The surface covered by this binder was a stretch of helices and neighbouring loops on the nucleotidyl transferase AbiEii toxin, from a type IV toxin-antitoxin system of Bacteroidota. It mixed nonpolar side chains with charged ones of both signs. The binder was a helical minibinder of 91 residues. All structures here were computed, and every statement about binding is a prediction drawn from a modelled interface, with nothing measured.

Target sequence: MPTFNVEVVVPTRTIIEKVLLLHEEFSKPIENIRTDRLTRHFYDIDKIMDSEFGEQAIVDDDLFTNIVEQRQKVKPLRGIDYSNHKKGKLSILPPEVVFERWAEDYKTMQEHMIIGNSLSWNDLLNRLKEIENKFNKI

Starting binder sequence: DEFFKELLKEVYKLVKEAAKLIEKKKASKKDEEELELIEMQFYDVMYDLLDEIAEVKEDSPEAKELREKQEEIAARYKRRVRRLIKKVKKQ

Co-folded model of the target and the binder:
């Protein structure tokens, strides 16, 4: 009966959550930034942005605000200044010091890909910068 | 982790079958996007569970419960892929 909408995850929420997750991770002191199993989020953001849900997420300020509030309420990160959890202040690219380890993690993730093409590491980073710019526009 | 890899292989086999069928039938871009979303969501959940397992003791009841959840997720996503396969076959 409900064959399409019942089991559909809401991709607009997913992309915003992943953007915020990356922003939070890269806001950590350099020595605390994870270097494994996080590049799947880059891949997911790229794939969702190729769909109609990408533009919906970019313009949905109410959803963005709601998700930020939930993240503060449910699992606030110590030492994080949540005033930077807003459009215009997001930073979702890995700092240079962890760059090689993230590139290696992405290579591992590519081995699990079975549908569609995956971007080269450099093309993925360029794509993520483009997406970051879209979220940071007012 | 052989258990985790086997679960991934089970779902991957069906996803690969669905992808070939979508290409053969020249199914809509919407069907292709649905399959890509299913795969992405599956890997997301499975790797999130693997991260949770790494946070608990290896042989604990908590780890066992998370492994059972991984099995539930794999079964659930196999059903989603099978439904998409049936939908594409009827086109």
């Amino acid at each position: 009966m409900p064959t399409f909408n019942v089991e559909v995850v809401v991709p607009t929420r997913t992309i915003i959550e992943k953007v915020l997750l990356l922003h939070e991770e890269f806001s950590k002191p350099i020595e605390n930034i994870r270097t494994d199993r996080l590049t799947r989020h880059f891949y997911d953001i790229d794939k969702i942005m190729d769909s109609e849900f990408g533009e919906q997420a970019i313009v949905d300020d109410d959803l963005f605000t709601n998700i930020v509030e939930q993240r503060q309420k449910v699992k606030p990160l110590r030492g994080i200044d949540y005033s930077n959890h807003k459009k215009g202040k997001l930073s979702i690219l890995p700092p240079e010091v962890v760059f090689e380890r993230w590139a290696e993690d992405y290579k591992t993730m590519q081995e699990h890909m079975i549908i569609g093409n995956s971007l080269s590491w450099n093309d993925l980073l360029n794509r993520l910068k483009e997406i970051e710019n879209k979220f940071n526009k007012i | 982790d052989e258990f985790f890899k086997e679960l991934l292989k089970e779902v991957y086999k069906l996803v690969k079958e669905a992808a070939k069928l979508i290409e053969k039938k020249k199914a809509s871009k919407k069907d292709e996007e649905e399959l890509e979303l299913i795969e992405m969501q599956f890997y997301d959940v499975m790797y999130d569970l693997l991260d949770e397992i790494a946070e608990v003791k290896e042989d604990s009841p908590e780890a066992k419960e998370l492994r059972e959840k991984q099995e539930e997720i794999a079964a659930r996503y196999k059903r989603r892929v099978r439904r998409l396969i049936k939908k594409v076959k009827k086109q």

Each mutant was made from the running best and compared with it. Replacements always refer to the binder.

The first mutant was M40H, in helix 2. The starting design could not be placed reliably on the target, so the methionine had no assignable partners. The mutant was predicted to bind worse. Its placement was also uncertain, leaving no contacts to explain the result, and the starting design stayed.

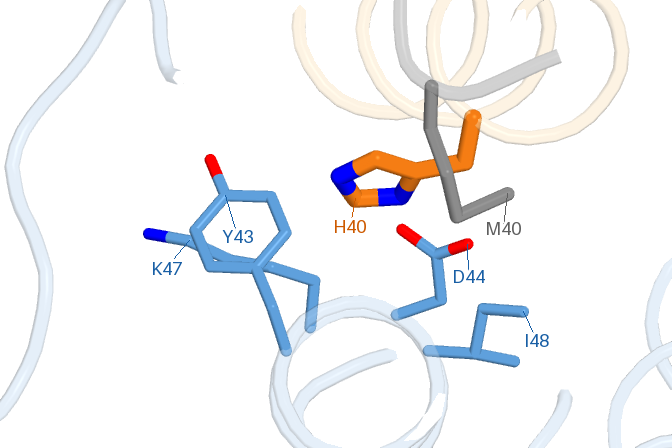
M40H is shown with the old side chain in gray, the new one in orange, and target residues Y43, D44, K47 and I48 in blue. Only one of the repeated predictions is pictured each time, with dashes for its possible hydrogen bonds; the discussion ignores those that don't recur across predictions.

E33F replaced a helix 2 glutamate whose partners were likewise unknown. This mutant was predicted to bind far more tightly and became the running best. The binder now had a defined pose, with F33 resting against target P11, I48, S51 and F53. That patch is largely nonpolar, so it probably suited an aromatic ring much better than a carboxylate, which is costly to remove from water.

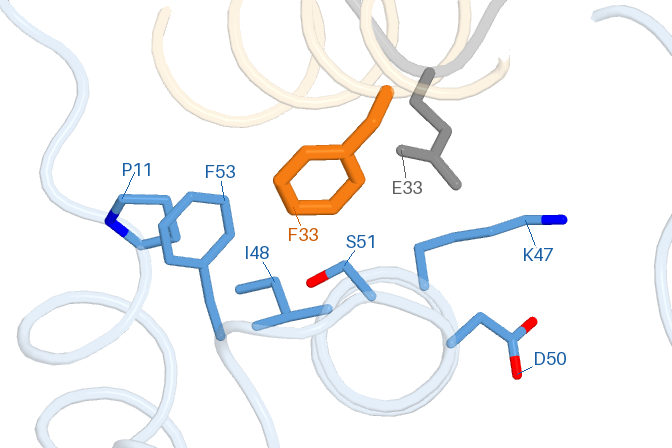
E33F is shown with target P11, K47, I48, D50, S51 and F53.

V15F enlarged a helix 1 valine that lay against target I115. The predicted effect was strongly positive, and F15 was carried forward alongside F33. Yet the new ring only grazed target I115, and binder L37 lost its contact with target V9. The contacts did not explain this gain.

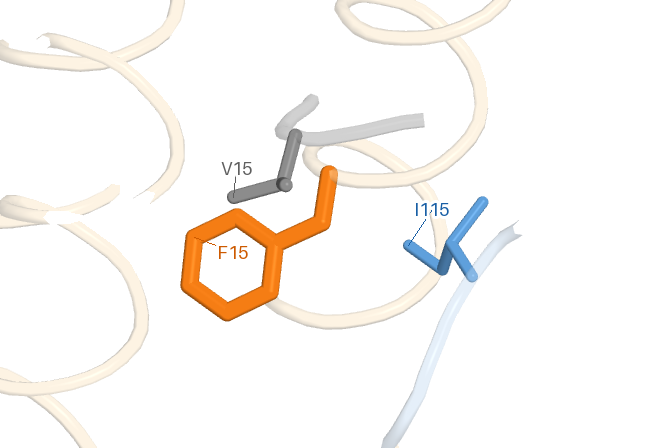
V15F is shown beside target I115.

A19L/M40I/M46A altered three positions. In helix 1, A19 had brushed target I115; in helix 2, M40 had packed against target D44 and I48, while M46 had no lasting partner. The combination was expected to reduce affinity greatly and was dropped. I40 kept the methionine's partners, and binder L19, F15 and E39 all settled against target I115. Binder E36 traded its hydrogen bond to target Y43 for a salt bridge with target K47. Added contacts thus did not guarantee a better prediction, though no single replacement could be blamed.

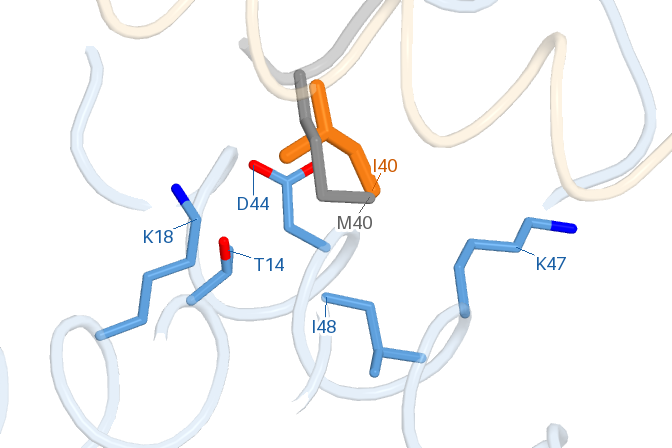
M40I is shown with target T14, K18, D44, K47 and I48.

M40I was then made alone, changing the same methionine beside target D44 and I48. It was predicted to bind more weakly and was not kept. Isoleucine touched both residues, but binder E36 lost its hydrogen bond to target Y43 and its packing against target K47. Isoleucine branches next to the backbone and may have fitted less easily than flexible methionine, disturbing E36 one helical turn away. The penalty was smaller than the triple mutant's, suggesting that the other replacements had contributed there.

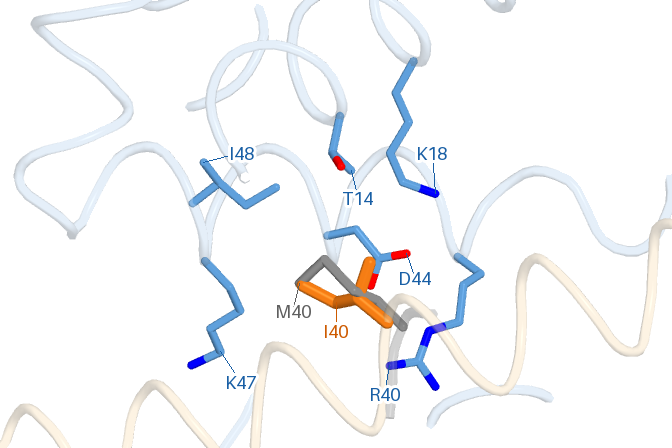
M40I is shown among target T14, K18, R40, D44, K47 and I48.

Y43E/D44Q/D51Q lay farther along helix 2. Binder Y43 had leaned on target R40 and M113, and binder D51 had formed a salt bridge with target R37. Binder D44 had paired with target K18, while sitting near the like charge of target D44. The set was predicted to impair binding severely and was rejected. No reliable pose remained. Removing an aromatic contact and two salt bridges was a plausible cause, but their shares could not be separated.

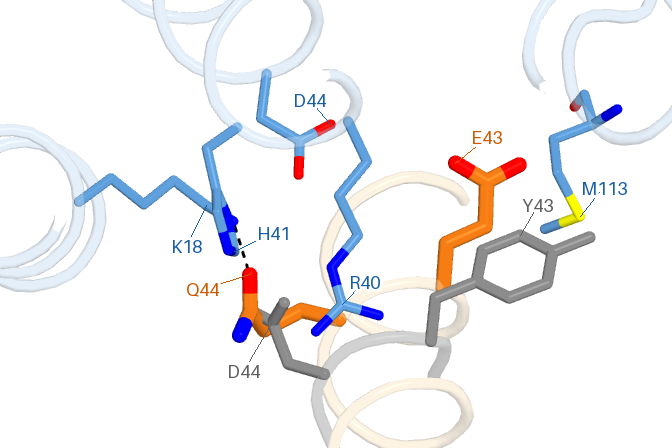
Y43E and D44Q are shown with target K18, R40, H41, D44 and M113.

D44L/I73N/R80Y changed the aspartate paired with target K18 and two helix 3 residues: I73, which had no steady partner, and R80, which skimmed target E7 and V8. The predicted effect was strongly negative, so the running best stood. L44 lay against target E17 and K18, and Y80 against target V8. The binder shifted, gaining some contacts while its F33 left target P11 and I48 and its E36 lost the hydrogen bond to target Y43. Leucine cannot form a salt bridge, which may have mattered, although its effect was not isolated.

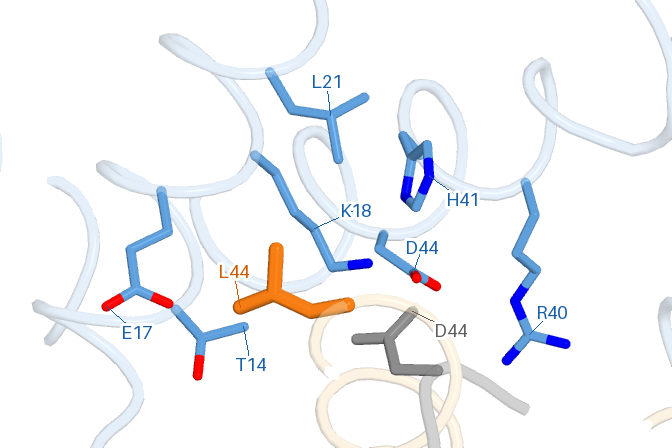
D44L is shown with target residues including E17, K18, R40 and D44.

V45Q replaced a helix 2 valine that made no consistent contact with the target. Predicted binding was essentially unchanged, and the valine stayed. Glutamine found no partner either, as would be expected for a position outside the interface.

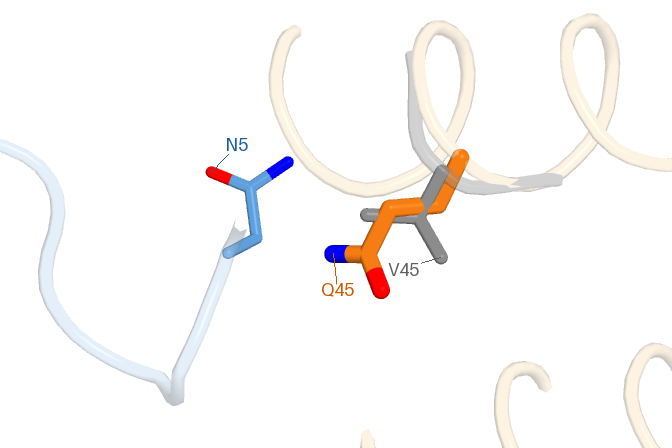
V45Q is shown with target N5.

L37M exchanged a helix 2 leucine that sat against target P11. The mutant was predicted to bind about as well as the running best and was not adopted. Methionine kept that contact and also reached target T14 and I48. Either nonpolar side chain seemed adequate, with the wider reach perhaps offset by the cost of ordering a more flexible chain.

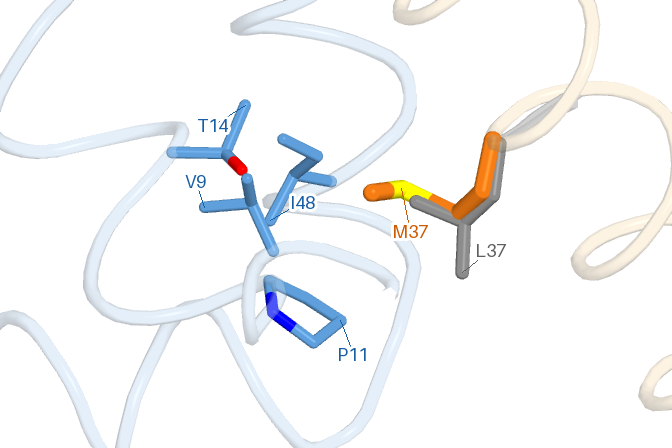
L37M is shown with target V9, P11, T14 and I48.

D44R reversed the charge of the helix 2 aspartate that bridged to target K18 near target D44. It was expected to reduce affinity sharply and was discarded. The binder could no longer be placed with confidence. Although arginine might have relieved repulsion from target D44, it removed the acidic partner of target K18 and put a bulky positive group there. Together with the mutants carrying glutamine or leucine here, this suggested that the salt bridge outweighed the nearby repulsion.

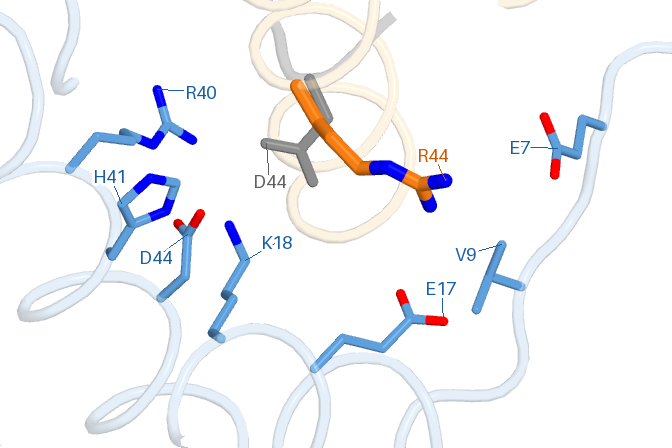
D44R is shown with target residues including E17, K18, R40, H41 and D44.

In Q41D/R76S/R80F, the helix 2 glutamine had hydrogen-bonded to the backbone of target V9. In helix 3, R76 had lightly touched target N5, and R80 target E7 and V8. The mutant was predicted to bind far worse and was set aside. It had no dependable pose. Aspartate is shorter than glutamine and lacks its hydrogen bond donor, so it may have broken the backbone link, but losing the arginines could also have mattered.

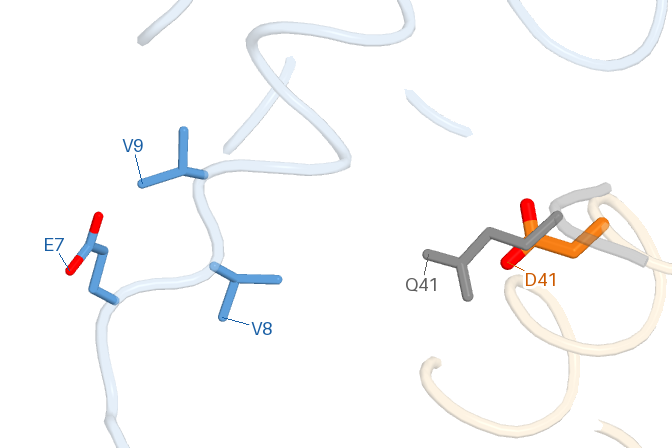
Q41D is shown with target E7, V8 and V9.

K5D/E39H/K90A spanned all three helices. Neither lysine had a steady target contact, and E39 in helix 2 only just reached target I115. The set was predicted to improve binding, and all three replacements entered the running best. H39 packed against target M113 and I115 and hydrogen-bonded to the backbone of M113. Binder Y12 gained a hydrogen bond to the backbone of target I114, and binder F15 and L35 closed onto target I115, although binder Y43 lost contact with target R40. A closer fit around these residues was the likely benefit, but H39 was never tested alone.

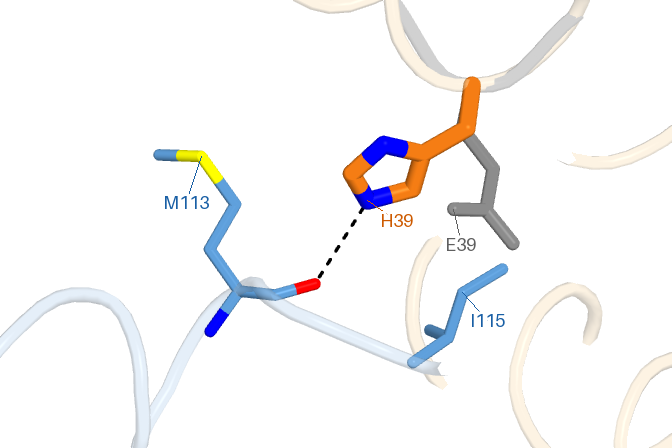
E39H is shown with target M113 and I115.

F15L/M40I/K69Q changed the ring against target I115, the methionine against target D44 and I48, and a helix 3 lysine without a regular partner. The predicted effect was negative, and none was kept. L15 and I40 retained the old partners and Q69 found none, but binder H39 stopped packing against target M113. The result resembled that of M40I alone, so it said little about leucine at position 15.

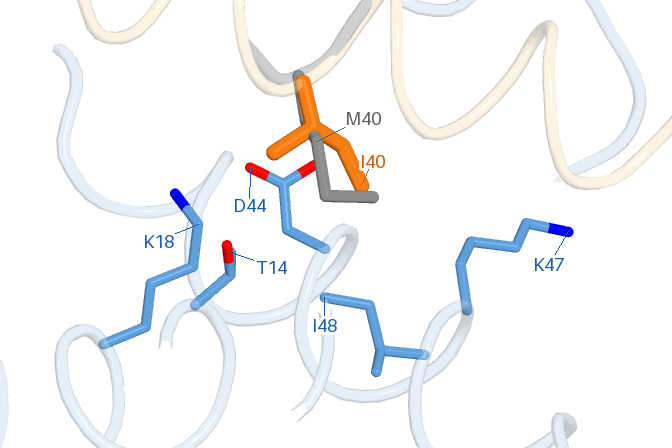
M40I is shown beside target T14, K18, D44, K47 and I48.

F33M/E36L/I73V replaced the ring on target P11, I48, S51 and F53, along with the glutamate that hydrogen-bonded to target Y43 and lay against it and target K47. Binder I73 had no persistent contact. This mutant was predicted to bind much more weakly and was dropped. M33 reached only target P11 and F53, L36 only target K47, and V73 nothing steadily. The pose shifted, making a few new contacts but separating binder Y12 from target H112, M113 and I114. Poorer coverage of the nonpolar patch may have let the binder slip.

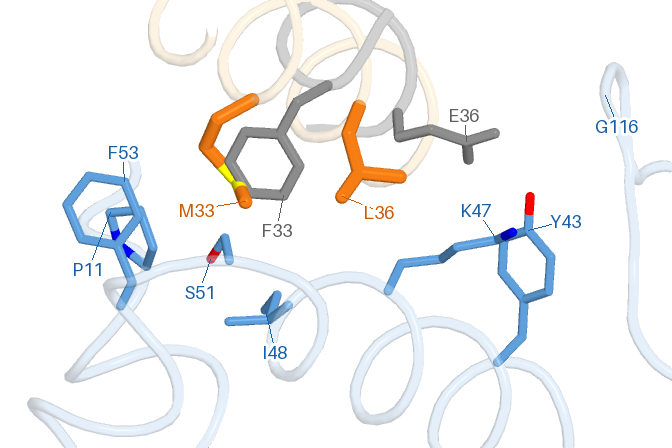
F33M and E36L are shown with target residues including P11, Y43, K47, I48, S51 and F53.

Y43F removed the hydroxyl from a helix 2 tyrosine resting on target M113. The predicted effect was neutral, and tyrosine was retained. Phenylalanine made the same contact, suggesting that the ring did the useful work.

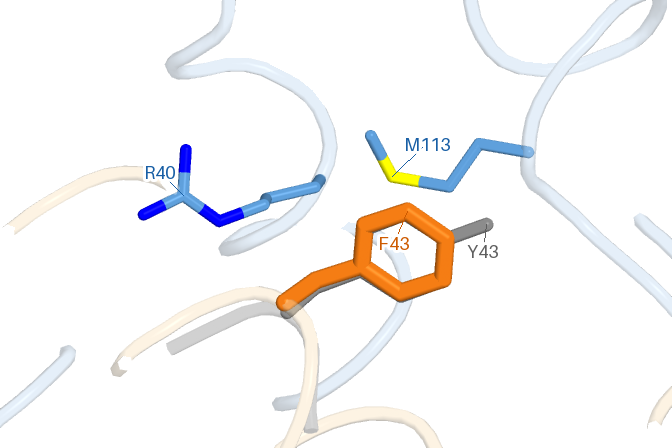
Y43F is shown with target R40 and M113.

E36L on its own replaced the glutamate that engaged target Y43 and K47. Expected affinity stayed about the same, as did the running best. Leucine kept the contact with target K47 but lost the hydrogen bond. Binder M40 gained target T14 and K18, and binder Q41 packed against target V9, while binder F33 lost target I48 and binder Y47 lost target M113. The hydrogen bond thus appeared dispensable. The large predicted loss with F33M/E36L/I73V more likely involved F33M, though I73V or a combined effect remained possible.

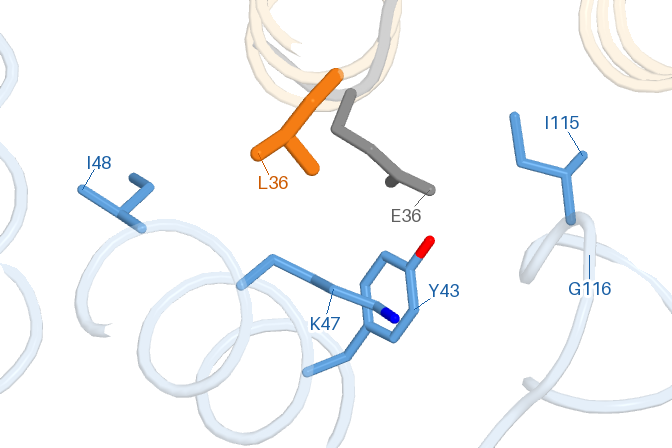
E36L is shown with target Y43, K47, I48, I115 and G116.

K69Q alone changed the helix 3 lysine that lacked a steady partner. It was predicted neither to improve nor to impair binding appreciably, and was not carried forward. Glutamine made only glancing contact with target F4, probably too little to matter.

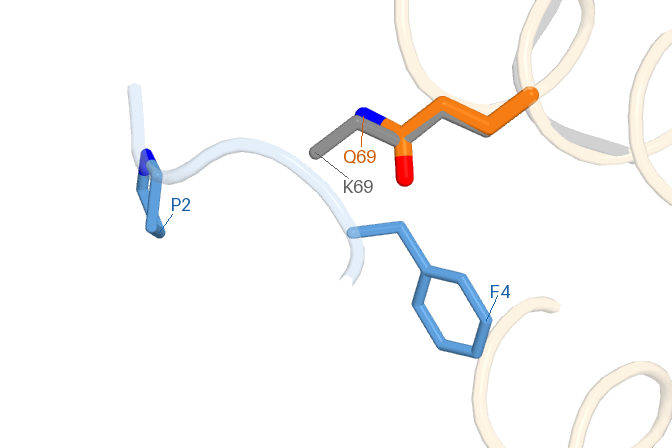
K69Q is shown with target P2 and F4.

K16I replaced a helix 1 lysine at the edge of contact with target I115. Predicted binding hardly moved, and the lysine stayed. Isoleucine did pack against target I115, but several binder side chains already surrounded that residue, perhaps leaving little more to gain.

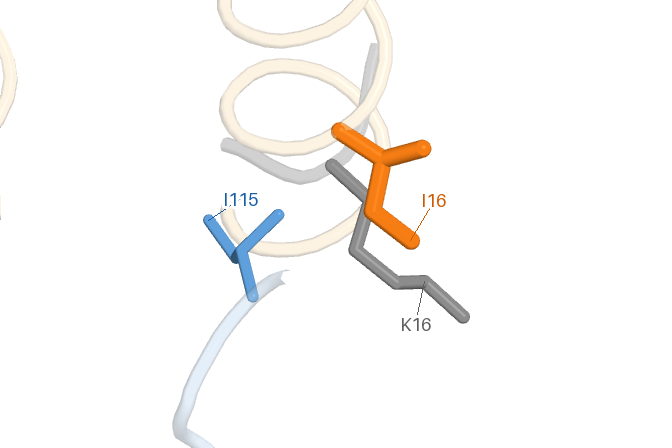
K16I is shown beside target I115.

The best design overall carried K5D/V15F/E33F/E39H/K90A. It was predicted to bind far more tightly than the starting design, and its interface was modelled with confidence.

Final binder sequence: DEFFDELLKEVYKLFKEAAKLIEKKKASKKDEFELELIHMQFYDVMYDLLDEIAEVKEDSPEAKELREKQEEIAARYKRRVRRLIKKVKAQ

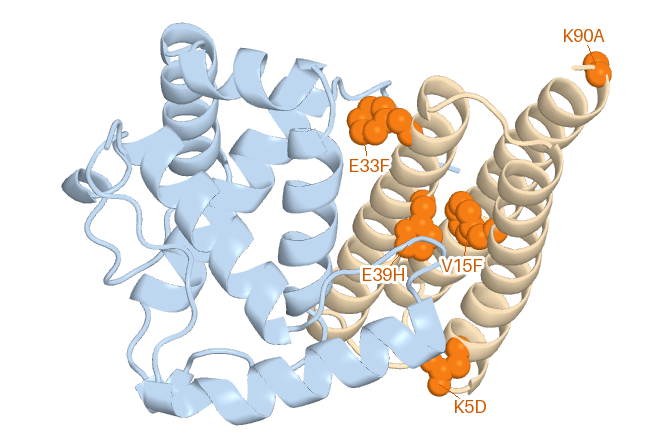
The final complex is shown with the target in pale blue, the binder in pale orange, and side chains that differ from the start as orange spheres.

The predictions favored a binder whose helix 2 joined three regions of the target. At the patch formed by target P11, I48, S51 and F53, they favored a large aromatic side chain at binder position 33. Leucine or methionine served at neighbouring position 37, and flexible methionine was preferred at 40. Around target H112 to I115, the favored design combined nonpolar packing from binder Y12, F15, A19, L35 and H39 with hydrogen bonds from Y12 and H39 to the target backbone. Either tyrosine or phenylalanine served at binder position 43. At the basic region, it kept acidic side chains: binder D44 paired with target K18 and R40, and binder D51 with target R37, while binder Y47 lay against both arginines and target M113.

The predictions argued against arginine at binder position 44 and isoleucine or histidine at 40. They also disfavored combinations that removed binder F33, Q41 or the acidic pair, though individual effects there were unresolved. Extra contacts at binder positions 16 and 37 brought no expected gain, and the largest predicted losses usually came with a shifted or uncertain pose.